# A minibinder against archaeal NAD(P)H dehydrogenase (quinone)

The starting design was a 93-residue minibinder that laid its second and third helices, and the loop joining them, across a loop-rich surface of an archaeal NAD(P)H dehydrogenase (quinone).

Target sequence: MAKLVIIYGTGSHNTEKIAEAIEEGARAEGIETILENVSNADKNDLSDADAIAIGSPNYRDLMMPTVQKFLNELADVDLSGKTGLAFGSYGWGLEAIQAINKQLTSYGVEMIKDLCIKRMPGEEELEICRRVGSFLACKINNKEVKCAA

Starting design: GLRKRAEALASVFKDPELQKKAAQLILDIFEEETFDDNEEISAQVALDLVANVIIKFGVTKGDVSKDALVEFLKSQGVSDEDAKKEVDEWFAQ

Computed backbone of the complex, before any changes:
């Protein structure tokens, strides 16, 4: 069974809501989905994942330091060839989310388009997040299912 | 509101000039990320905000009062025992 692991850091719950919507969309496609707050995350859960999604809010050009630390530790995990998503909330700039993408790319992850939500996600934005989750699930699950991103 | 909360967290830094810079940075983050003025800040979030100040201004954990940080976490609803544990672990990193 295809497996998605979602790891996120969150302060004001905006990124948490995004992560939960991605999980909801992916589970609706019938794949195994693990959702972990970065404070409780186990990097070894990514070893057998087909897709990984890493999220952080943008804290004035930087991701949450705990998310950065987790990303650095992933150097010890073989992530090459997995499908990846960088996501998060922002107010002004996207530097944190772009940095997540760049670091995962350096590990050989095949990244899809970043999921960036300005400030607090409303229902329209959460539906977009669910569609991204569904797209990830479809992409890793099987070519028999049309992916609508 | 959010300014007073940012100033409270910034007060964990020992140097008054650093406190001013930290307060503004933390306030900017609170506003940019739409922090809820009525919701307490978890230990993880508080420690990450302090770490962000450290990174942004090129200072060290030595510029942070351990006791002040414990008291801030307690003000956010963290138990005395858990606050001390979280701060001790953070400083040991």
């Amino acid at each position: 069974m295809a497996k998605l692991v979602i790891i996120y850091g969150t302060g004001s719950h905006n990124t948490e809501k995004i992560a939960e919507a991605i999980e909801e969309g992916a589970r609706a496609e019938g794949i195994e989905t693990i959702l972990e707050n970065v404070s409780n995350a186990d990097k070894n859960d990514l070893s057998d994942a087909d897709a990984i999604a890493i999220g952080s809010p943008n804290y004035r050009d930087l991701m949450m330091p705990t998310v950065q630390k987790f990303l650095n530790e992933l150097a010890d995990v073989d992530l090459s060839g997995k499908t990846g998503l960088a996501f998060g909330s922002y107010g002004w700039g996207l530097e944190a989310i772009q940095a997540i993408n760049k670091q995962l790319t350096s590990y050989g992850v095949e990244m899809i388009k970043d999921l960036c939500i300005k400030r607090m996600p409303g229902e329209e934005e959460l539906e977009i997040c669910r569609r991204v989750g569904s797209f990830l699930a479809c992409k890793i699950n099987n070519k028999e299912v049309k992916c609508a991103a | 509101g959010l300014r007073k909360r940012a100033e409270a967290l910034a007060s964990v830094f020992k140097d008054p000039e650093l406190q001013k810079k930290a307060a503004q940075l933390i306030l900017d983050i609170f506003e940019e990320e739409t922090f809820d003025d009525n919701e307490e800040i978890s230990a993880q979030v508080a420690l990450d905000l302090v770490a962000n100040v450290i990174i942004k201004f090129g200072v060290t954990k030595g510029d942070v009062s351990k006791d002040a940080l414990v008291e801030f976490l307690k003000s956010q609803g963290v138990s005395d025992e858990d606050a001390k544990k979280e701060v001790d672990e953070w400083f040991a990193q």

On binder helix 2, Leu25, Asp28, Ile29 and Glu32 gathered around target Arg60, while Glu33 reached toward target Pro57, Tyr59 and Ser89. The connecting loop ran along target Gly11 to Asn14. Helix 3 covered target Tyr59, Leu62 and Pro65, with its Asp48 hydrogen-bonded to target Thr66. The structures and effects described here are computational: prediction, not experiment, decided each outcome.

## The two helices and their connecting loop

The I29E mutant's predicted grip on the target was looser than the starting design's. Binder Ile29 had rested against target Tyr59 and Arg60, whereas glutamate kept only the tyrosine contact. Binder Glu32 also traded its salt bridge to target Arg60 for hydrogen bonds. Despite the nearby arginine, this spot probably suited a hydrocarbon better than another acid.

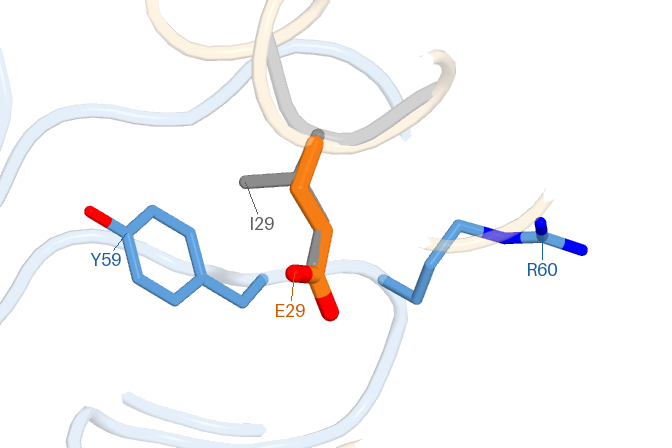
I29E beside target Tyr59 and Arg60, with the old side chain in gray, the new one in orange and target residues in blue. Each close-up shows one of several predicted models, with close polar atoms joined by dashes; the text counts only contacts that most of the models share.

With D48Y, the binder's engagement was predicted to be impaired. Binder Asp48 had nestled against target Met64, Pro65 and Thr66, hydrogen-bonding to both the backbone and side chain of the threonine. The mutant could not be placed reliably, plausibly because a bulky ring cannot reproduce the bonds of a short carboxylate.

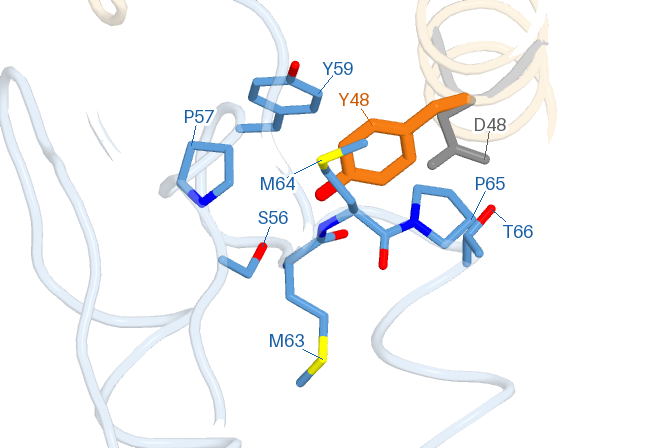
D48Y laid onto the earlier design's pose, near target Met64, Pro65 and Thr66.

The modelled interaction of the E32F mutant kept about the strength of the current lead, still the starting design. Phenylalanine gave up the salt bridge to target Arg60 and settled against target Gly91 and Trp92, while binder Asp48 lost part of its hold on target Thr66. The new packing may have offset these losses. The mutation was not kept.

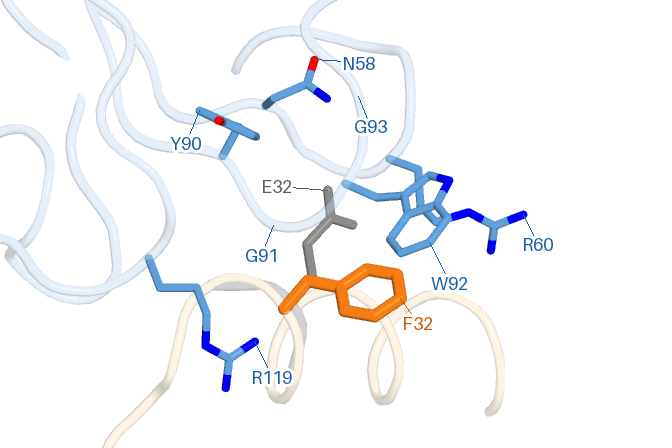
E32F with target Arg60, Gly91 and Trp92.

The E39S mutant's computed grip was no tighter or looser than before, and the lead stood. In the binder loop, Glu39 had touched and hydrogen-bonded to target His13, whereas serine found no lasting partner. That bond appeared dispensable, although a new one from binder Glu33 to target Ser12 may have compensated.

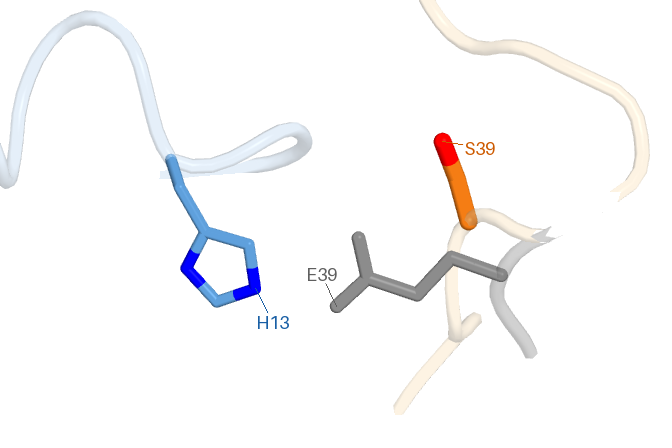
E39S with target His13.

When the binder took on E32K, F35Y and A51R, its predicted engagement suffered. Binder Lys32 lay against target Gly91 and Trp92, losing the bridge to target Arg60 and bringing positive charge close to target Arg119. Binder Tyr35 added a hydrogen bond to target Tyr59, and binder Arg51 stayed on target Pro65. Charge repulsion was a plausible cause, but no mutation was isolated.

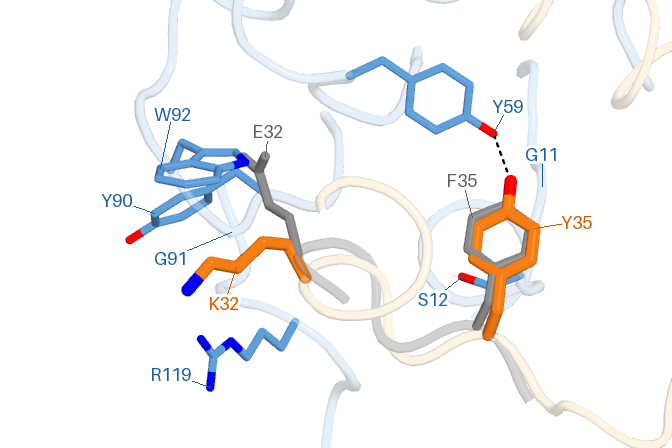
E32K and F35Y with target Gly11, Ser12, Tyr59, Trp92 and Arg119.

The D37E mutant's modelled interaction gained strength over the current lead. Neither aspartate nor the longer glutamate made steady contact with the target from this loop position, so the contacts did not explain the gain. D37E was carried forward.

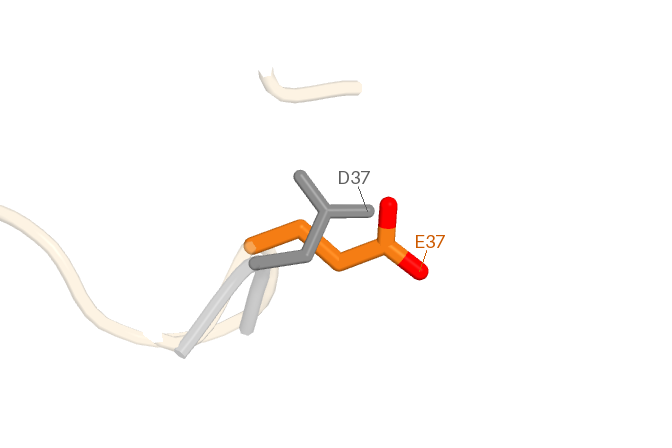
D37E, with no target residue close enough to be drawn.

## Around target Tyr59 and Pro65

The N52W mutant's predicted grip was about the same as the current lead's. On binder helix 3, Asn52 had lain against target Tyr59 and Pro65. Tryptophan also reached target Arg60 and Leu62 and hydrogen-bonded to the tyrosine's backbone, but binder Leu25 lost its contact with that arginine and binder Ile55 with that leucine. The large ring seemed to replace its neighbours' contacts, and it was not kept.

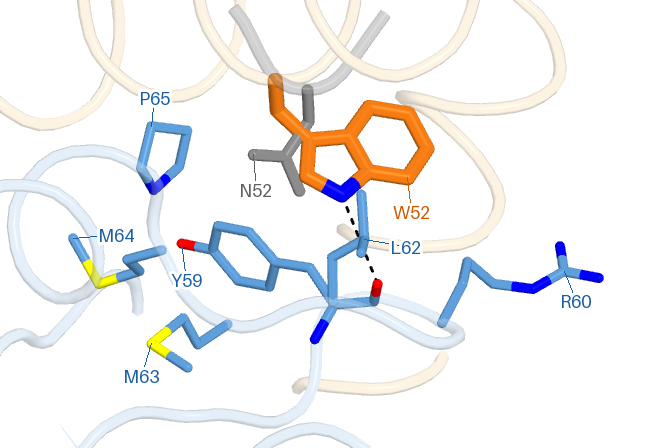
N52W among target Tyr59, Arg60, Leu62 and Pro65.

With I29L, E33M and F35N together, engagement was predicted to be severely impaired, and no dependable pose emerged. In the lead, all three binder positions touched target Tyr59, and binder Glu33 also hydrogen-bonded to target Ser89. Removing a carboxylate and an aromatic ring at once may have undone both polar and nonpolar contacts, though the blame could not be divided.

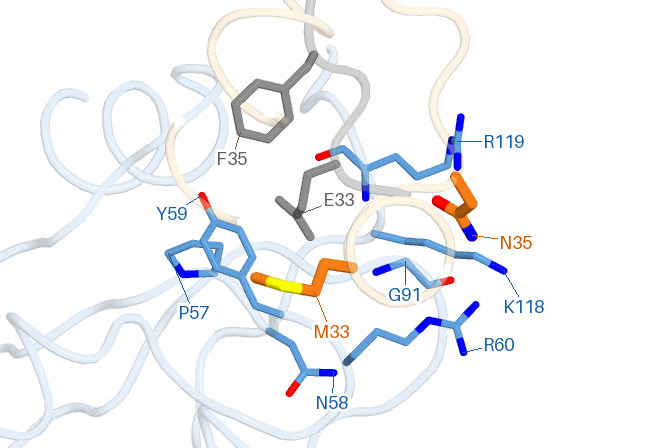
E33M and F35N laid onto the earlier design's pose, near target Pro57, Tyr59 and Arg119.

The N52V mutant's computed interaction was far stronger than the current lead's. Valine retained asparagine's contacts with target Tyr59 and Pro65 and added target Leu62, which binder Lys56 now touched as well. This nonpolar patch probably favored a compact hydrocarbon, which avoids both the cost of burying an amide and the bulk of tryptophan. N52V joined D37E in the lead.

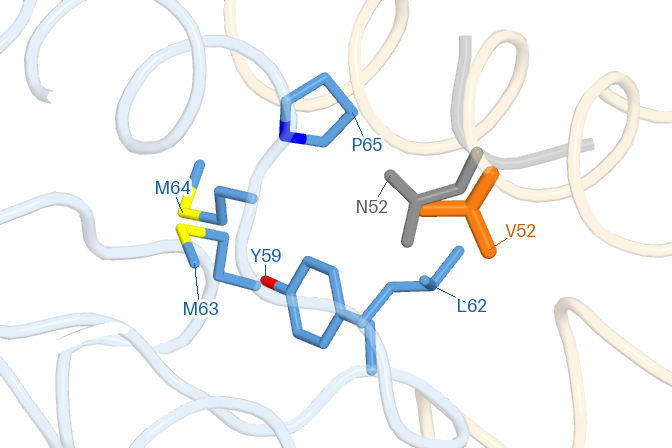
N52V with target Tyr59, Leu62 and Pro65.

## The acidic side chains and the face of helix 3

The mutant carrying L25M, E32S and D48A had a far looser predicted grip. Binder Met25 still lay on target Arg60, but serine at position 32 could not form the salt bridge. Binder Ala48 only grazed target Met64 and Pro65 and made no hydrogen bonds to target Thr66. Since E32F had shed the same salt bridge without harm, the loss of binder Asp48 was the likelier, though unproven, cause.

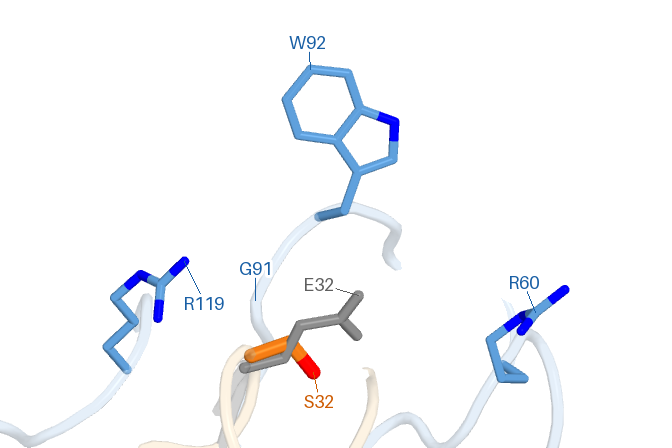
E32S with target Arg60, Gly91, Trp92 and Arg119.

Taking on D48F, L49F and Q93V greatly impaired the binder's expected engagement and left its placement uncertain. Binder Leu49 had rested on target Tyr59, while the binder's terminal Gln93 only brushed target Lys69. Two adjacent phenyl rings may have crowded the helix 3 face, and neither could replace the aspartate's bonds to target Thr66.

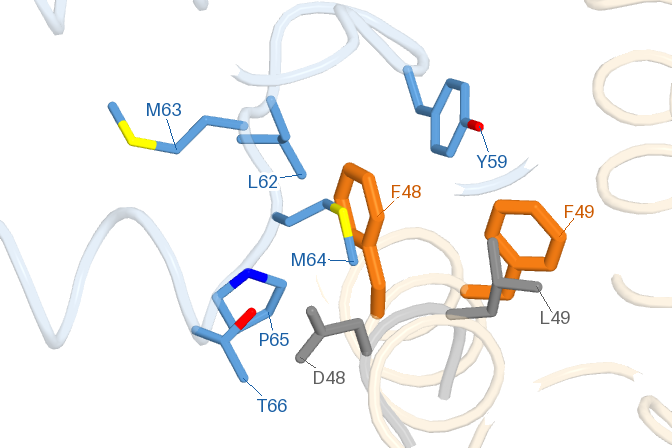
D48F and L49F with target Tyr59, Met64, Pro65 and Thr66.

With E32R, V45L and L49D, the modelled interaction lost much of its strength against the current lead, and the binder found no trustworthy position. Binder Glu32 had paired with target Arg60, and binder Val45 and Leu49 had covered target Gly11 and Tyr59, respectively. A reversed charge, extra bulk by the glycine and an acid against the ring could each have contributed.

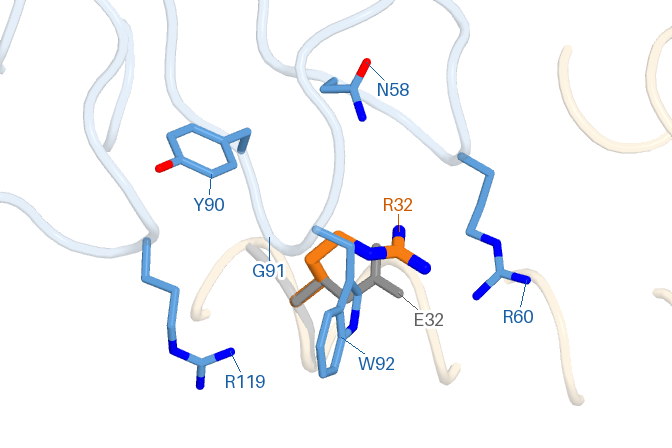
E32R laid onto the earlier design's pose, near target Arg60, Trp92 and Arg119.

The Q44M mutant's predicted grip was essentially unchanged. Binder Gln44 had skimmed target Asn37, Val38, Ser39, Met64 and Thr66, and methionine sat more firmly on that serine and threonine. Closer packing here was apparently not enough by itself, and the lead stayed as it was.

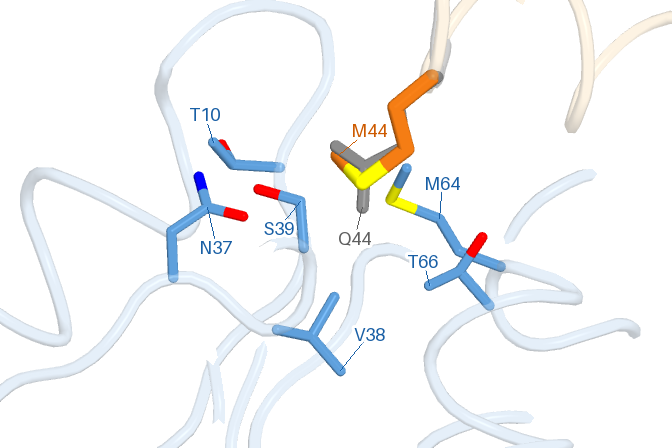
Q44M with target Asn37, Ser39, Met64 and Thr66.

With A51Q, engagement was predicted to be preserved. Glutamine leaned on target Pro65 just as binder Ala51 had, and its amide found no new partner, suggesting room for a longer side chain but little reward for it. The lead was again unchanged.

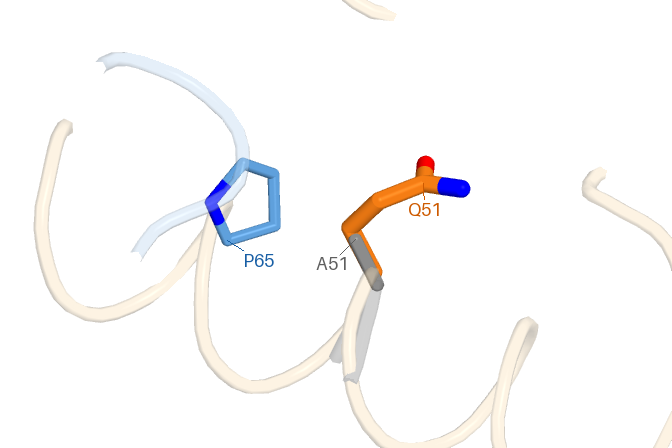
A51Q beside target Pro65.

## From the end of helix 2 into helix 3

The E33P mutant's computed interaction was far weaker than the current lead's. Binder Glu33 had bonded through its backbone to target Ser12 and Asn14, while its side chain lay along target Pro57 and Tyr59 and hydrogen-bonded to target Ser89 and the Tyr90 backbone. Proline touched target Gly91 and Arg119 instead, and binder Glu32 and Thr34 lost their bonds to target Arg60 and Asn14. With no carboxylate or backbone amide hydrogen, proline probably unsettled the whole segment.

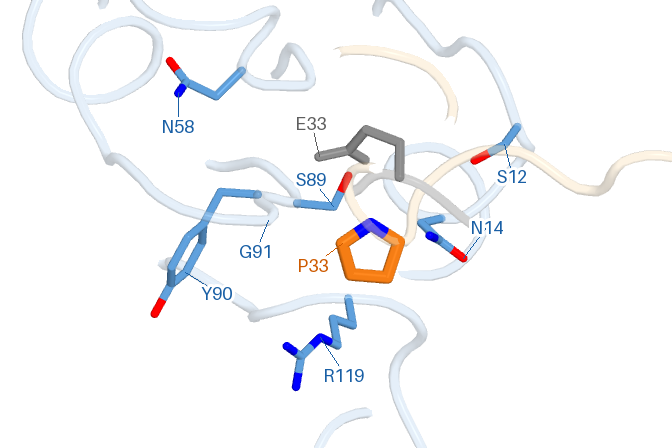
E33P with target Ser12, Asn14, Ser89, Gly91 and Arg119.

The mutant combining E32Q, E33L and D48I was predicted to grip far more loosely, and its pose could not be settled. It lacked the acids that had engaged target Arg60, Ser89 and Thr66. Leucine and isoleucine side chains cannot hydrogen-bond, so the result fitted a need for polar anchors at binder positions 33 and 48 without separating their effects.

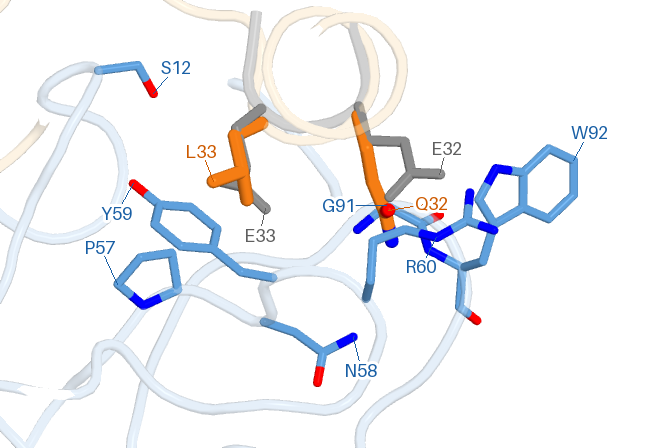
E33L and E32Q laid onto the earlier design's pose, near target Ser12, Pro57, Tyr59 and Arg60.

With E33Q, F35Y and V45E, modelled engagement was impaired. Binder Gln33 kept much of glutamate's network, binder Tyr35 hydrogen-bonded to target Tyr59, and binder Glu45 stayed on target Gly11. However, binder Asp28 and Ile29 no longer packed against target Arg60, and binder Glu32 exchanged its salt bridge for hydrogen bonds. That rearrangement, or burying a charge where valine had been, may have been responsible.

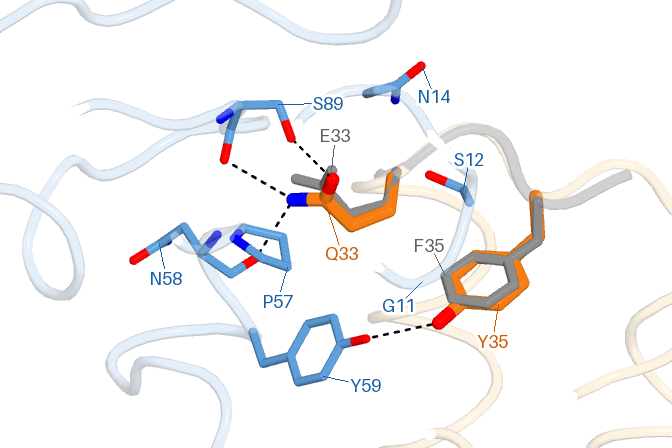
E33Q and F35Y with target Gly11, Ser12, Asn14, Tyr59 and Ser89.

With E40P, Q44M and A51Q, the predicted interaction gained strength over the current lead, and all three were kept. Binder Met44 lay on target Ser39 and Thr66 and binder Gln51 on target Pro65, as in the neutral single mutants, while binder Glu32 gained a backbone hydrogen bond to target Arg119. Binder position 40 made no steady target contact before or after. Proline may have stiffened the loop, but it was never tried alone, so the gain belonged to the combination.

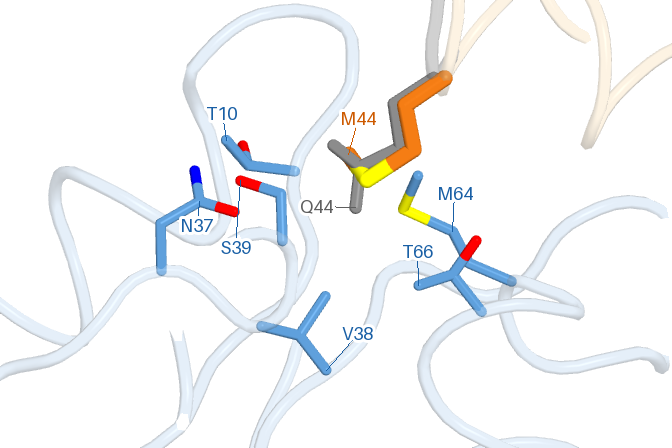
Q44M with target Thr10, Ser39, Met64 and Thr66.

## The whole interface

The best design carried D37E, E40P, Q44M, A51Q and N52V. It was predicted to bind far better than the start, with a confidently modelled interface.

Final design: GLRKRAEALASVFKDPELQKKAAQLILDIFEEETFDENEPISAMVALDLVQVVIIKFGVTKGDVSKDALVEFLKSQGVSDEDAKKEVDEWFAQ

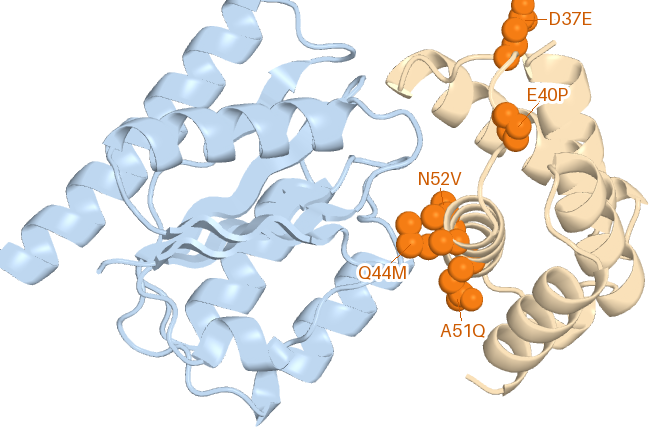
The final complex, with the target in pale blue, the binder in pale orange and side chains that differ from the start as orange spheres.

The predictions favored two acidic anchors on the binder: Glu33, bonded to target Ser12, Asn14, Ser89 and Tyr90, and Asp48, bonded to target Thr66. Around them they favored nonpolar packing, most clearly a compact valine at binder position 52 against target Tyr59, Leu62 and Pro65, and isoleucine over glutamate at position 29. Binder Phe35, Val45 and Leu49 also stayed nonpolar, though they were changed only in combinations. Binder positions 32, 39, 44 and 51 each tolerated a substitution, and the connecting loop mattered even where it did not touch the target.

The predictions disfavored proline at binder position 33, tyrosine at 48 and an acid at 29, and gave no reward for tryptophan's bulk at 52. Less directly, the combined mutants argued against nonpolar replacements for either anchor, acids at binder positions 45 and 49, and positive charge at position 32, close to target Arg60 and Arg119.